# Nanobody variants against a SecDF P1 head subdomain protein

## Sequences and site

Target, a SecDF P1 head subdomain-containing protein from Myxococcia (possibly a single domain of it): MSPRFRSFALRLVSTNPKAQRFSSWESGEIFPLSSRILLSGRHLREVRLLPDVRTGRPLIHLALRAGAKRRFALMTRRHKGRILAIVVGGKVVLAAPIYAQITSGILRIRLQKTQHIRRVYALITGR

Starting nanobody (VHH): QVQLQESGGGLVQPGGSLRLSCAASGFTSRIWRERWYRQAPGEEREFVAFITLRLGTTNYADSVKGRFTISRDNGKNTLYLQMNSLKPEDTAVYFCVADLDLEHNSWGQGTQVTVSS

Predicted starting complex, target first:
């Protein structure tokens, strides 16, 4: 039985000043994002709420489906130097430069407020 | 690969000032953004401010805006937080954070700030 995930998208930060703007969940920082969705909830195989082994704080563990893992590796290689944003519920949970190809198929979301991490998890899982 | 060490914390009276420092060492060429967070006893960590290294873009939590100033000396790889008009509510352990990439950041051990009579 394959789980259904939603409200999740990967997008690149755009240099186009007319690009749609998204705010960050915790800092209020504004990002202009490309309209192209690189990965969505349908590309996720697993979403788990786990303790971070170093801090004990909750994090969201995202595992990509096998086909999406290969595509993401290609995208991260192709888009080195660009800023990748993870968007959940219309807000940015993480934005960072791509310095290296990502081949693991694993993404981790860390937020400082427990209420934010729980709400983001609920939005992705539909719970 | 990046080590962070905070300093400059201490005890100060309400209305006083402190300047925190955070020295970065190791593989610092990959740092693209640095941040200050704080944690009061019994509370979760709270965003205070960030600065981006390339453009110097800054942002502040509403609770500190106008009183705190984040800055960086790129020649010394040192992040600063100038804290003015301190209030008892600012009492917390203050952490610096260096953001490296999508999966990695480094946190310092923290420095205690206590605002009390």
């Amino acid at each position: 039985m394959s789980p259904r995930f939603r409200s999740f998208a990967l997008r690149l930060v755009s240099t186009n000043p007319k690009a749609q703007r998204f705010s960050s969940w915790e800092s209020g920082e504004i990002f202009p994002l490309s309209s192209r969705i690189l990965l969505s909830g349908r590309h996720l195989r697993e979403v788990r709420l786990l303790p971070d082994v170093r801090t004990g704080r909750p994090l969201i563990h995202l595992a990509l489906r096998a086909g999406a893992k290969r595509r993401f590796a290609l995208m991260t290689r192709r888009h080195k130097g660009r800023i990748l944003a993870i968007v959940v519920g219309g807000k940015v949970v993480l934005a960072a430069p791509i310095y290296a190809q990502i081949t693991s198929g694993i993404l981790r979301i860390r937020l400082q407020k427990t209420q934010h991490i729980r709400r983001v998890y609920a939005l992705i899982t539909g719970r | 690969q990046v080590q962070l060490q905070e300093s400059g914390g201490g005890l100060v009276q309400p209305g006083g000032s402190l300047r925190l420092s955070c020295a970065a060492s190791g593989f610092t060429s990959r740092i693209w953004r640095e941040r200050w967070y704080r944690q009061a006893p019994g509370e979760e960590r709270e965003f205070v401010a960030f600065i981006t290294l390339r453009l110097g873009t800054t942002n502040y939590a509403d609770s500190v805006k106008g009183r705190f100033t984040i800055s960086r000396d790129n020649g010394k790889n040192t992040l600063y937080l100038q804290m003015n008009s301190l209030k008892p509510e600012d009492t917390a352990v203050y952490f610096c954070v260096a953001d490296l990439d999508l999966e990695h950041n480094s946190w310092g051990q923290g420095t205690q700030v206590t605002v009390s009579s």

The site lay largely on the target's strands and adjoining loops. Nanobody R33 and F50 met target E29, W32 and L102 covered the nonpolar stretch from target L94 to P97, and R30 rested on target Y99. Framework residues Y37, E44, R45 and W107 lay against target Q112 to T114.

All structures and binding effects came from computer models, not measurements. Numbering is sequential along each chain and follows no antibody scheme. Every mutation was made in the nanobody, on the best design so far, called the current lead.

## CDR1 and the contacts with target E29

F50R replaced a CDR2 phenylalanine that packed against target E29. The predicted change in binding was a decrease, and the variant was dropped. It could not be placed on the target with confidence, so its contacts were unknown. Although arginine can pair with glutamate, a second positive charge near R33 may have been hard to accommodate.

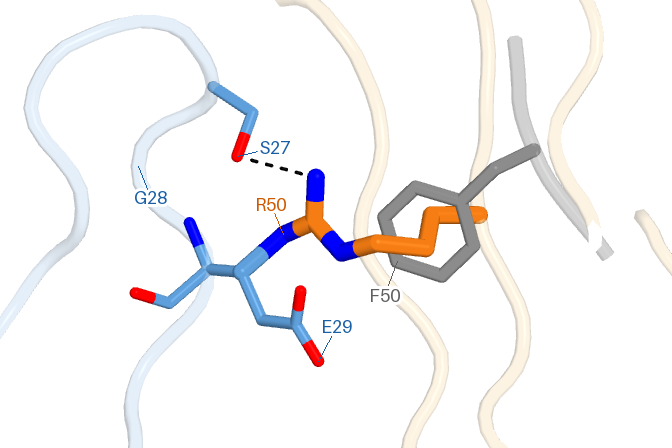
F50R beside target S27, G28 and E29, with the old side chain in gray, the new one in orange and target residues in blue. These views use one predicted model apiece and draw its polar contacts as dashes; only those that persist from model to model count as bonds in the text.

R33S/L100F changed the CDR1 arginine that formed a salt bridge with target E29 and a CDR3 leucine that grazed target Y99. Placed in the current lead, the pair shifted predicted binding unfavorably and was not kept. No reliable pose emerged. Serine is too short and lacks the charge to replace that bridge, a plausible cause, though neither mutation was tested alone.

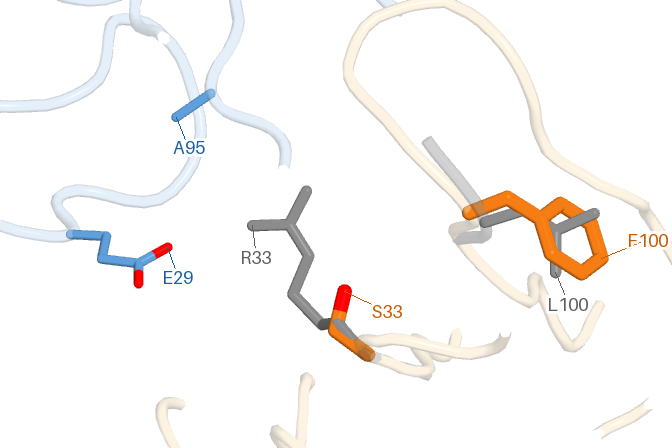
R33S/L100F, laid onto the earlier design's pose, with target E29 and A95.

S29F put an aromatic ring at a CDR1 position that had no stable contact with the target. Predicted affinity declined from the current lead, which stayed in place. The pose was uncertain, and no contact explained the result. The bulky ring may have disturbed the loop carrying R30, W32 and R33.

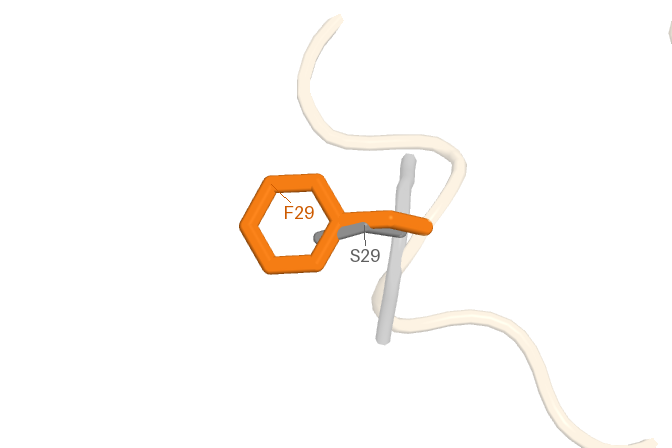
S29F, with no target residue near enough to be drawn.

## CDR3 and the nonpolar patch

L102I altered the CDR3 leucine that lay against target L94 and A96. The computed change in binding was negligible, so leucine was retained. Isoleucine touched the same two residues and also reached target L84 and I86. The patch apparently accepted either aliphatic shape, and the extra contacts brought no evident benefit.

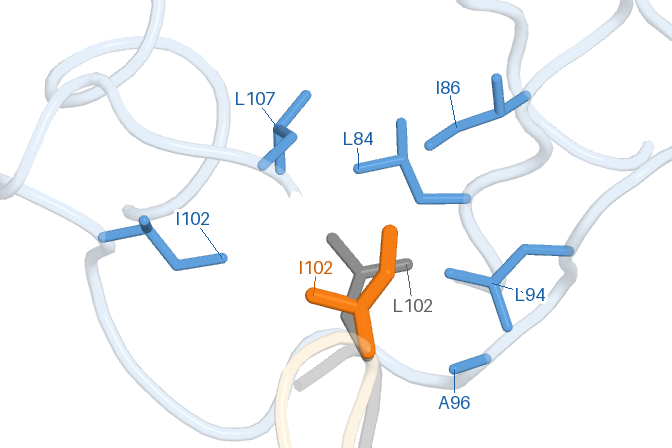
L102I among target L84, I86, L94, A96, I102 and L107.

L100F/L102I combined the same exchange over target L94 and A96 with a ring in place of the leucine that brushed target Y99. In the current lead, the pair left predicted binding about where it was, and it was not adopted. Because the pose was unreliable, this was only weak evidence that position 100 tolerated phenylalanine.

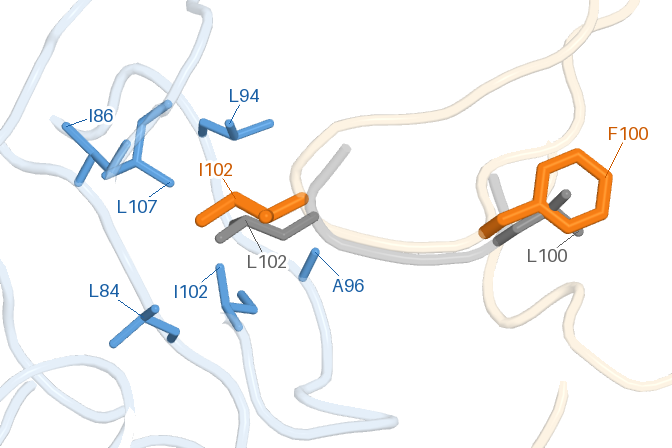
L100F/L102I, shown with target L84, I86, L94, A96, I102 and L107.

## CDR2 and the target strands

G56R added a long, charged side chain at a CDR2 glycine with no lasting target contact. Predicted affinity improved, and the variant became the current lead. R56 made no lasting contact either. Elsewhere, nanobody R33 gained packing against target E29, and framework E44 formed a salt bridge with target R57. The effect was probably indirect, perhaps through a change in loop shape or in how the nanobody sat.

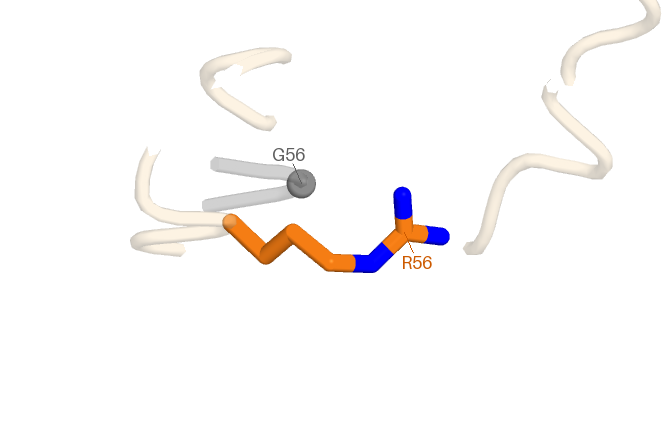
G56R, with no target residue within drawing range.

F50V/T58I changed two CDR2 residues: the phenylalanine, which now lay against target S27 and E29, and a threonine with no consistent contact. The predicted change in binding was a large increase, and both mutations were carried forward.

V50 touched only E29, and I58 still made no consistent contact. Within the same loop, however, R54 gained a hydrogen bond to the backbone of target G81 and packing on I83, while L55 settled against target F31. A smaller residue at 50 may have let CDR2 approach more closely, or isoleucine may have steadied the loop. Their contributions were not separated.

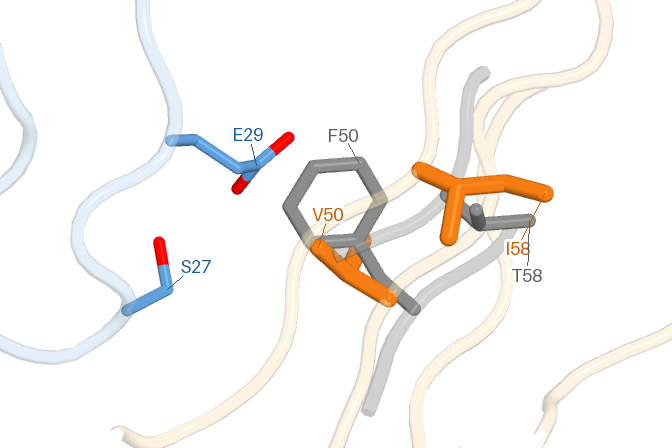
F50V/T58I, shown with target S27 and E29.

R54L replaced the arginine that had just engaged target G81 and I83. Placed in the current lead, it left modelled binding essentially unchanged, and arginine stayed. Leucine kept the contact with I83 but could not make the hydrogen bond to G81, suggesting that this bond was dispensable.

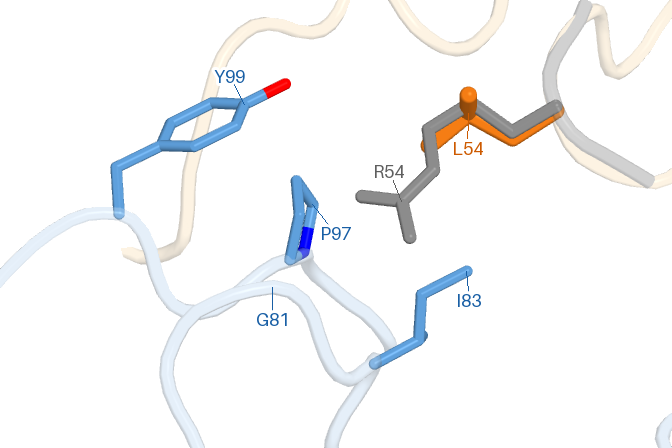
R54L near target G81, I83, P97 and Y99.

## The CDR3 and CDR2 faces

L100K introduced a charge at the CDR3 leucine that skimmed target P97 and Y99. Predicted affinity showed no real departure from the current lead, and the mutation was set aside. Lysine skimmed the same residues, consistent with a peripheral position where side-chain chemistry mattered little.

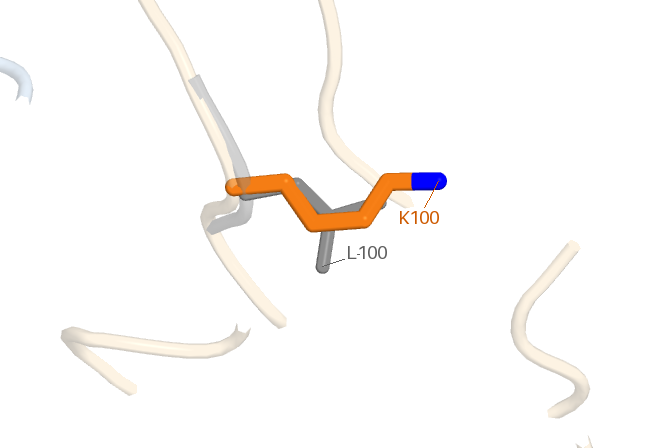
L100K, with no target residue close enough to appear.

V50T/L102D made two nonpolar residues polar: the valine against target E29 and the leucine against target L84, L94 and A96. The predicted change in binding was a large decrease, and the variant was discarded. No dependable pose was found. Burying aspartate in a nonpolar patch would cost it its surrounding water and seemed the likelier cause, but the threonine could also have contributed.

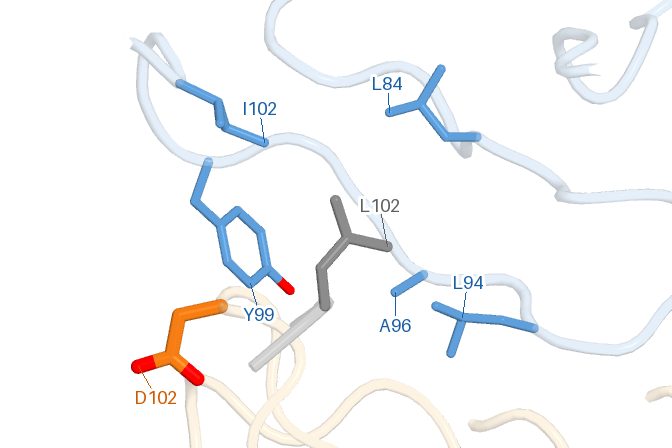
L102D from the double variant, laid onto the earlier design's pose, with target L84, L94, A96, Y99 and I102.

## The surroundings of target E29

N59R lengthened a CDR2 residue that hydrogen-bonded to the backbone of target S27 and G28 and touched E29. In the current lead, it left predicted binding much as it was, so asparagine remained. Arginine preserved those interactions and added packing on G28, but formed no salt bridge with E29. Either side chain seemed able to serve the backbone.

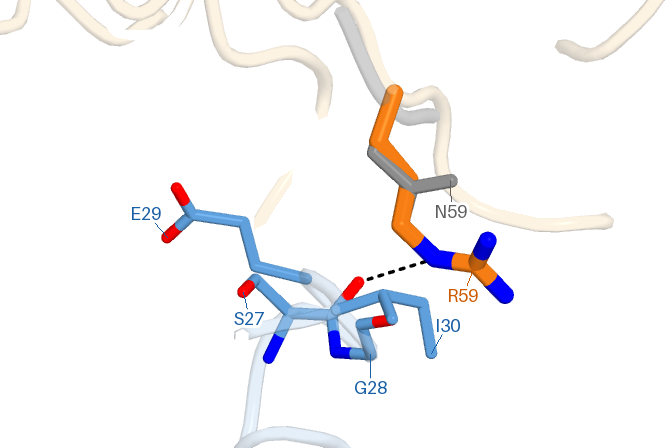
N59R alongside target S27, G28, E29 and I30.

T52N exchanged a CDR2 threonine that made only glancing contact with target E29. Predicted affinity improved over the current lead, and the mutation was kept. N52 hydrogen-bonded to E29, and nanobody W32 gained contact with target F31, while L55 lost one with target I83. The amide probably reached the carboxylate where the shorter threonine could not.

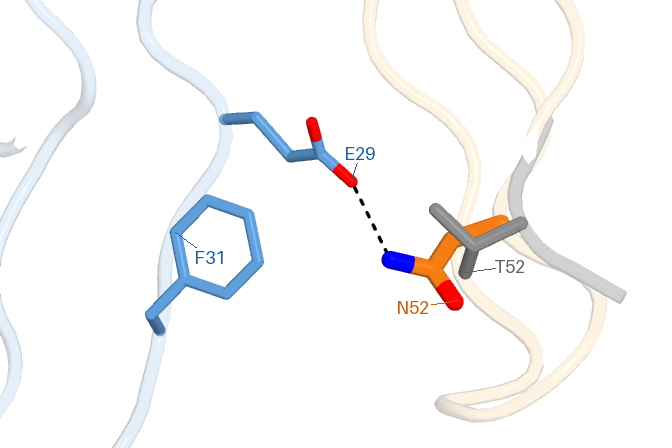
T52N with target E29 and F31.

R33Y substituted tyrosine for the CDR1 arginine in the salt bridge with target E29. The computed change in binding was a large decrease, and arginine was retained. Y33 hydrogen-bonded to E29 and packed against E29 and F31, and nanobody T57 also bonded to E29. However, the salt bridge was gone, W32 lost target F31, and D101 lost target Y99.

Neutral hydrogen bonds apparently could not replace the charge pair, and the ring may have displaced W32. The earlier predicted decline with R33S/L100F fitted a need for arginine here.

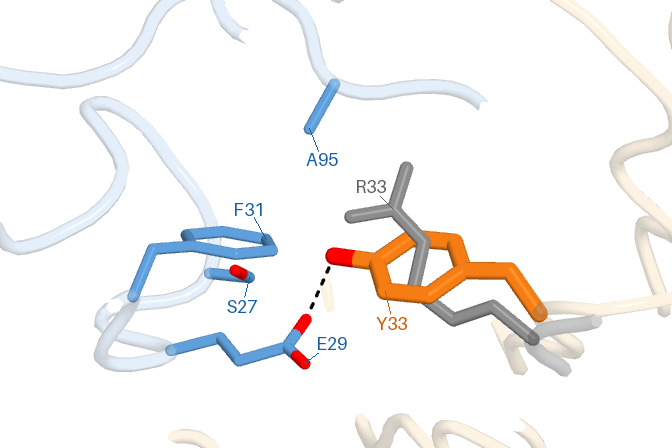
R33Y among target S27, E29, F31 and A95.

## The edge at target Y99

R30G removed the side chain of a CDR1 residue that packed on target Y99 and also bonded to it through its own backbone. Placed in the current lead, it left predicted binding about level and was not taken up. Glycine kept the backbone hydrogen bond and lost the packing, which therefore seemed to contribute little.

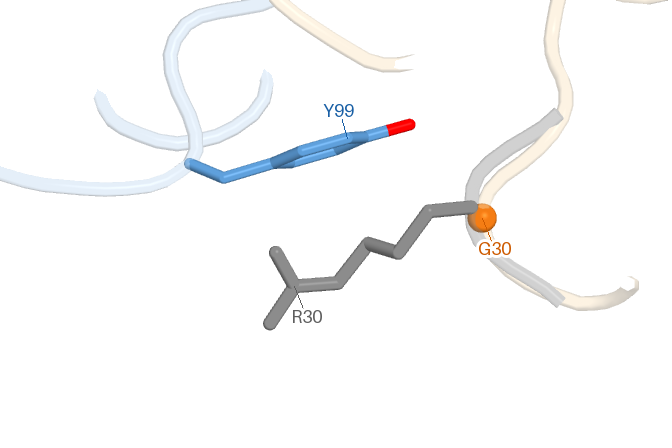
R30G next to target Y99.

D101S shortened and neutralized a CDR3 aspartate that rested on target Y99. Predicted affinity did not depart appreciably from the current lead, and aspartate stayed. Serine still touched Y99, and nanobody E103 gained packing against target R108. The charge at 101 appeared unnecessary.

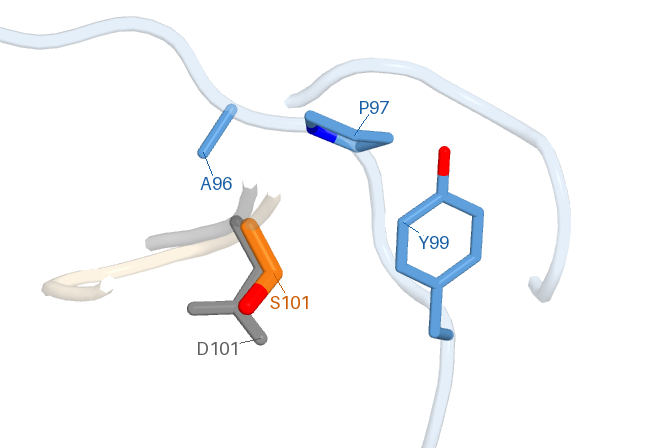
D101S with target A96, P97 and Y99.

## The assembled complex

The best design carried F50V/T52N/G56R/T58I, all in CDR2. It was predicted to bind far better than the starting nanobody, and its interface was modelled with confidence.

Final sequence: QVQLQESGGGLVQPGGSLRLSCAASGFTSRIWRERWYRQAPGEEREFVAVINLRLRTINYADSVKGRFTISRDNGKNTLYLQMNSLKPEDTAVYFCVADLDLEHNSWGQGTQVTVSS

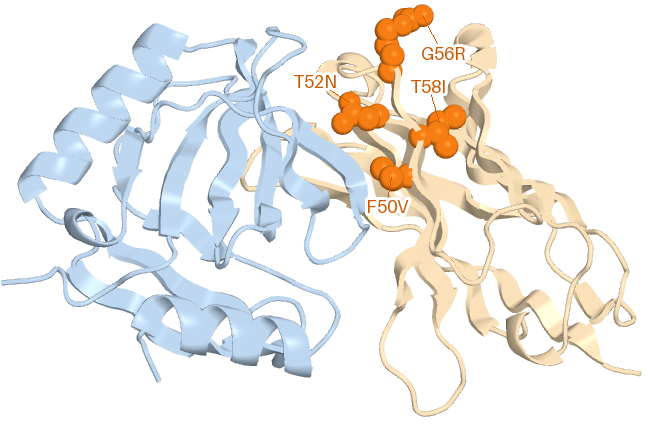
The whole final complex, with the target in pale blue, the nanobody in pale orange and the side chains that differ from the start as orange spheres.

## What the target wants from a binder

The predictions favored surrounding target E29 with an arginine at nanobody position 33 for the salt bridge and an asparagine at 52 for a hydrogen bond. They also favored V50 with I58, as a pair, and R56, although neither I58 nor R56 held a direct contact. At 59, asparagine and arginine served equally as partners for the target backbone.

The nonpolar surface suited leucine or isoleucine at 102, over target L84, L94 and A96. W32 covered target F31, I83 and A95 to P97, and the framework held Q112 to T114, but these contacts were never varied. Positions 30, 54, 100 and 101 tolerated the single substitutions tried, without predicted gain.

The predictions argued against replacing R33, placing arginine at 50 or putting phenylalanine at 29. They also disfavored making 50 and 102 polar together, most plausibly because of the charge on the nonpolar patch.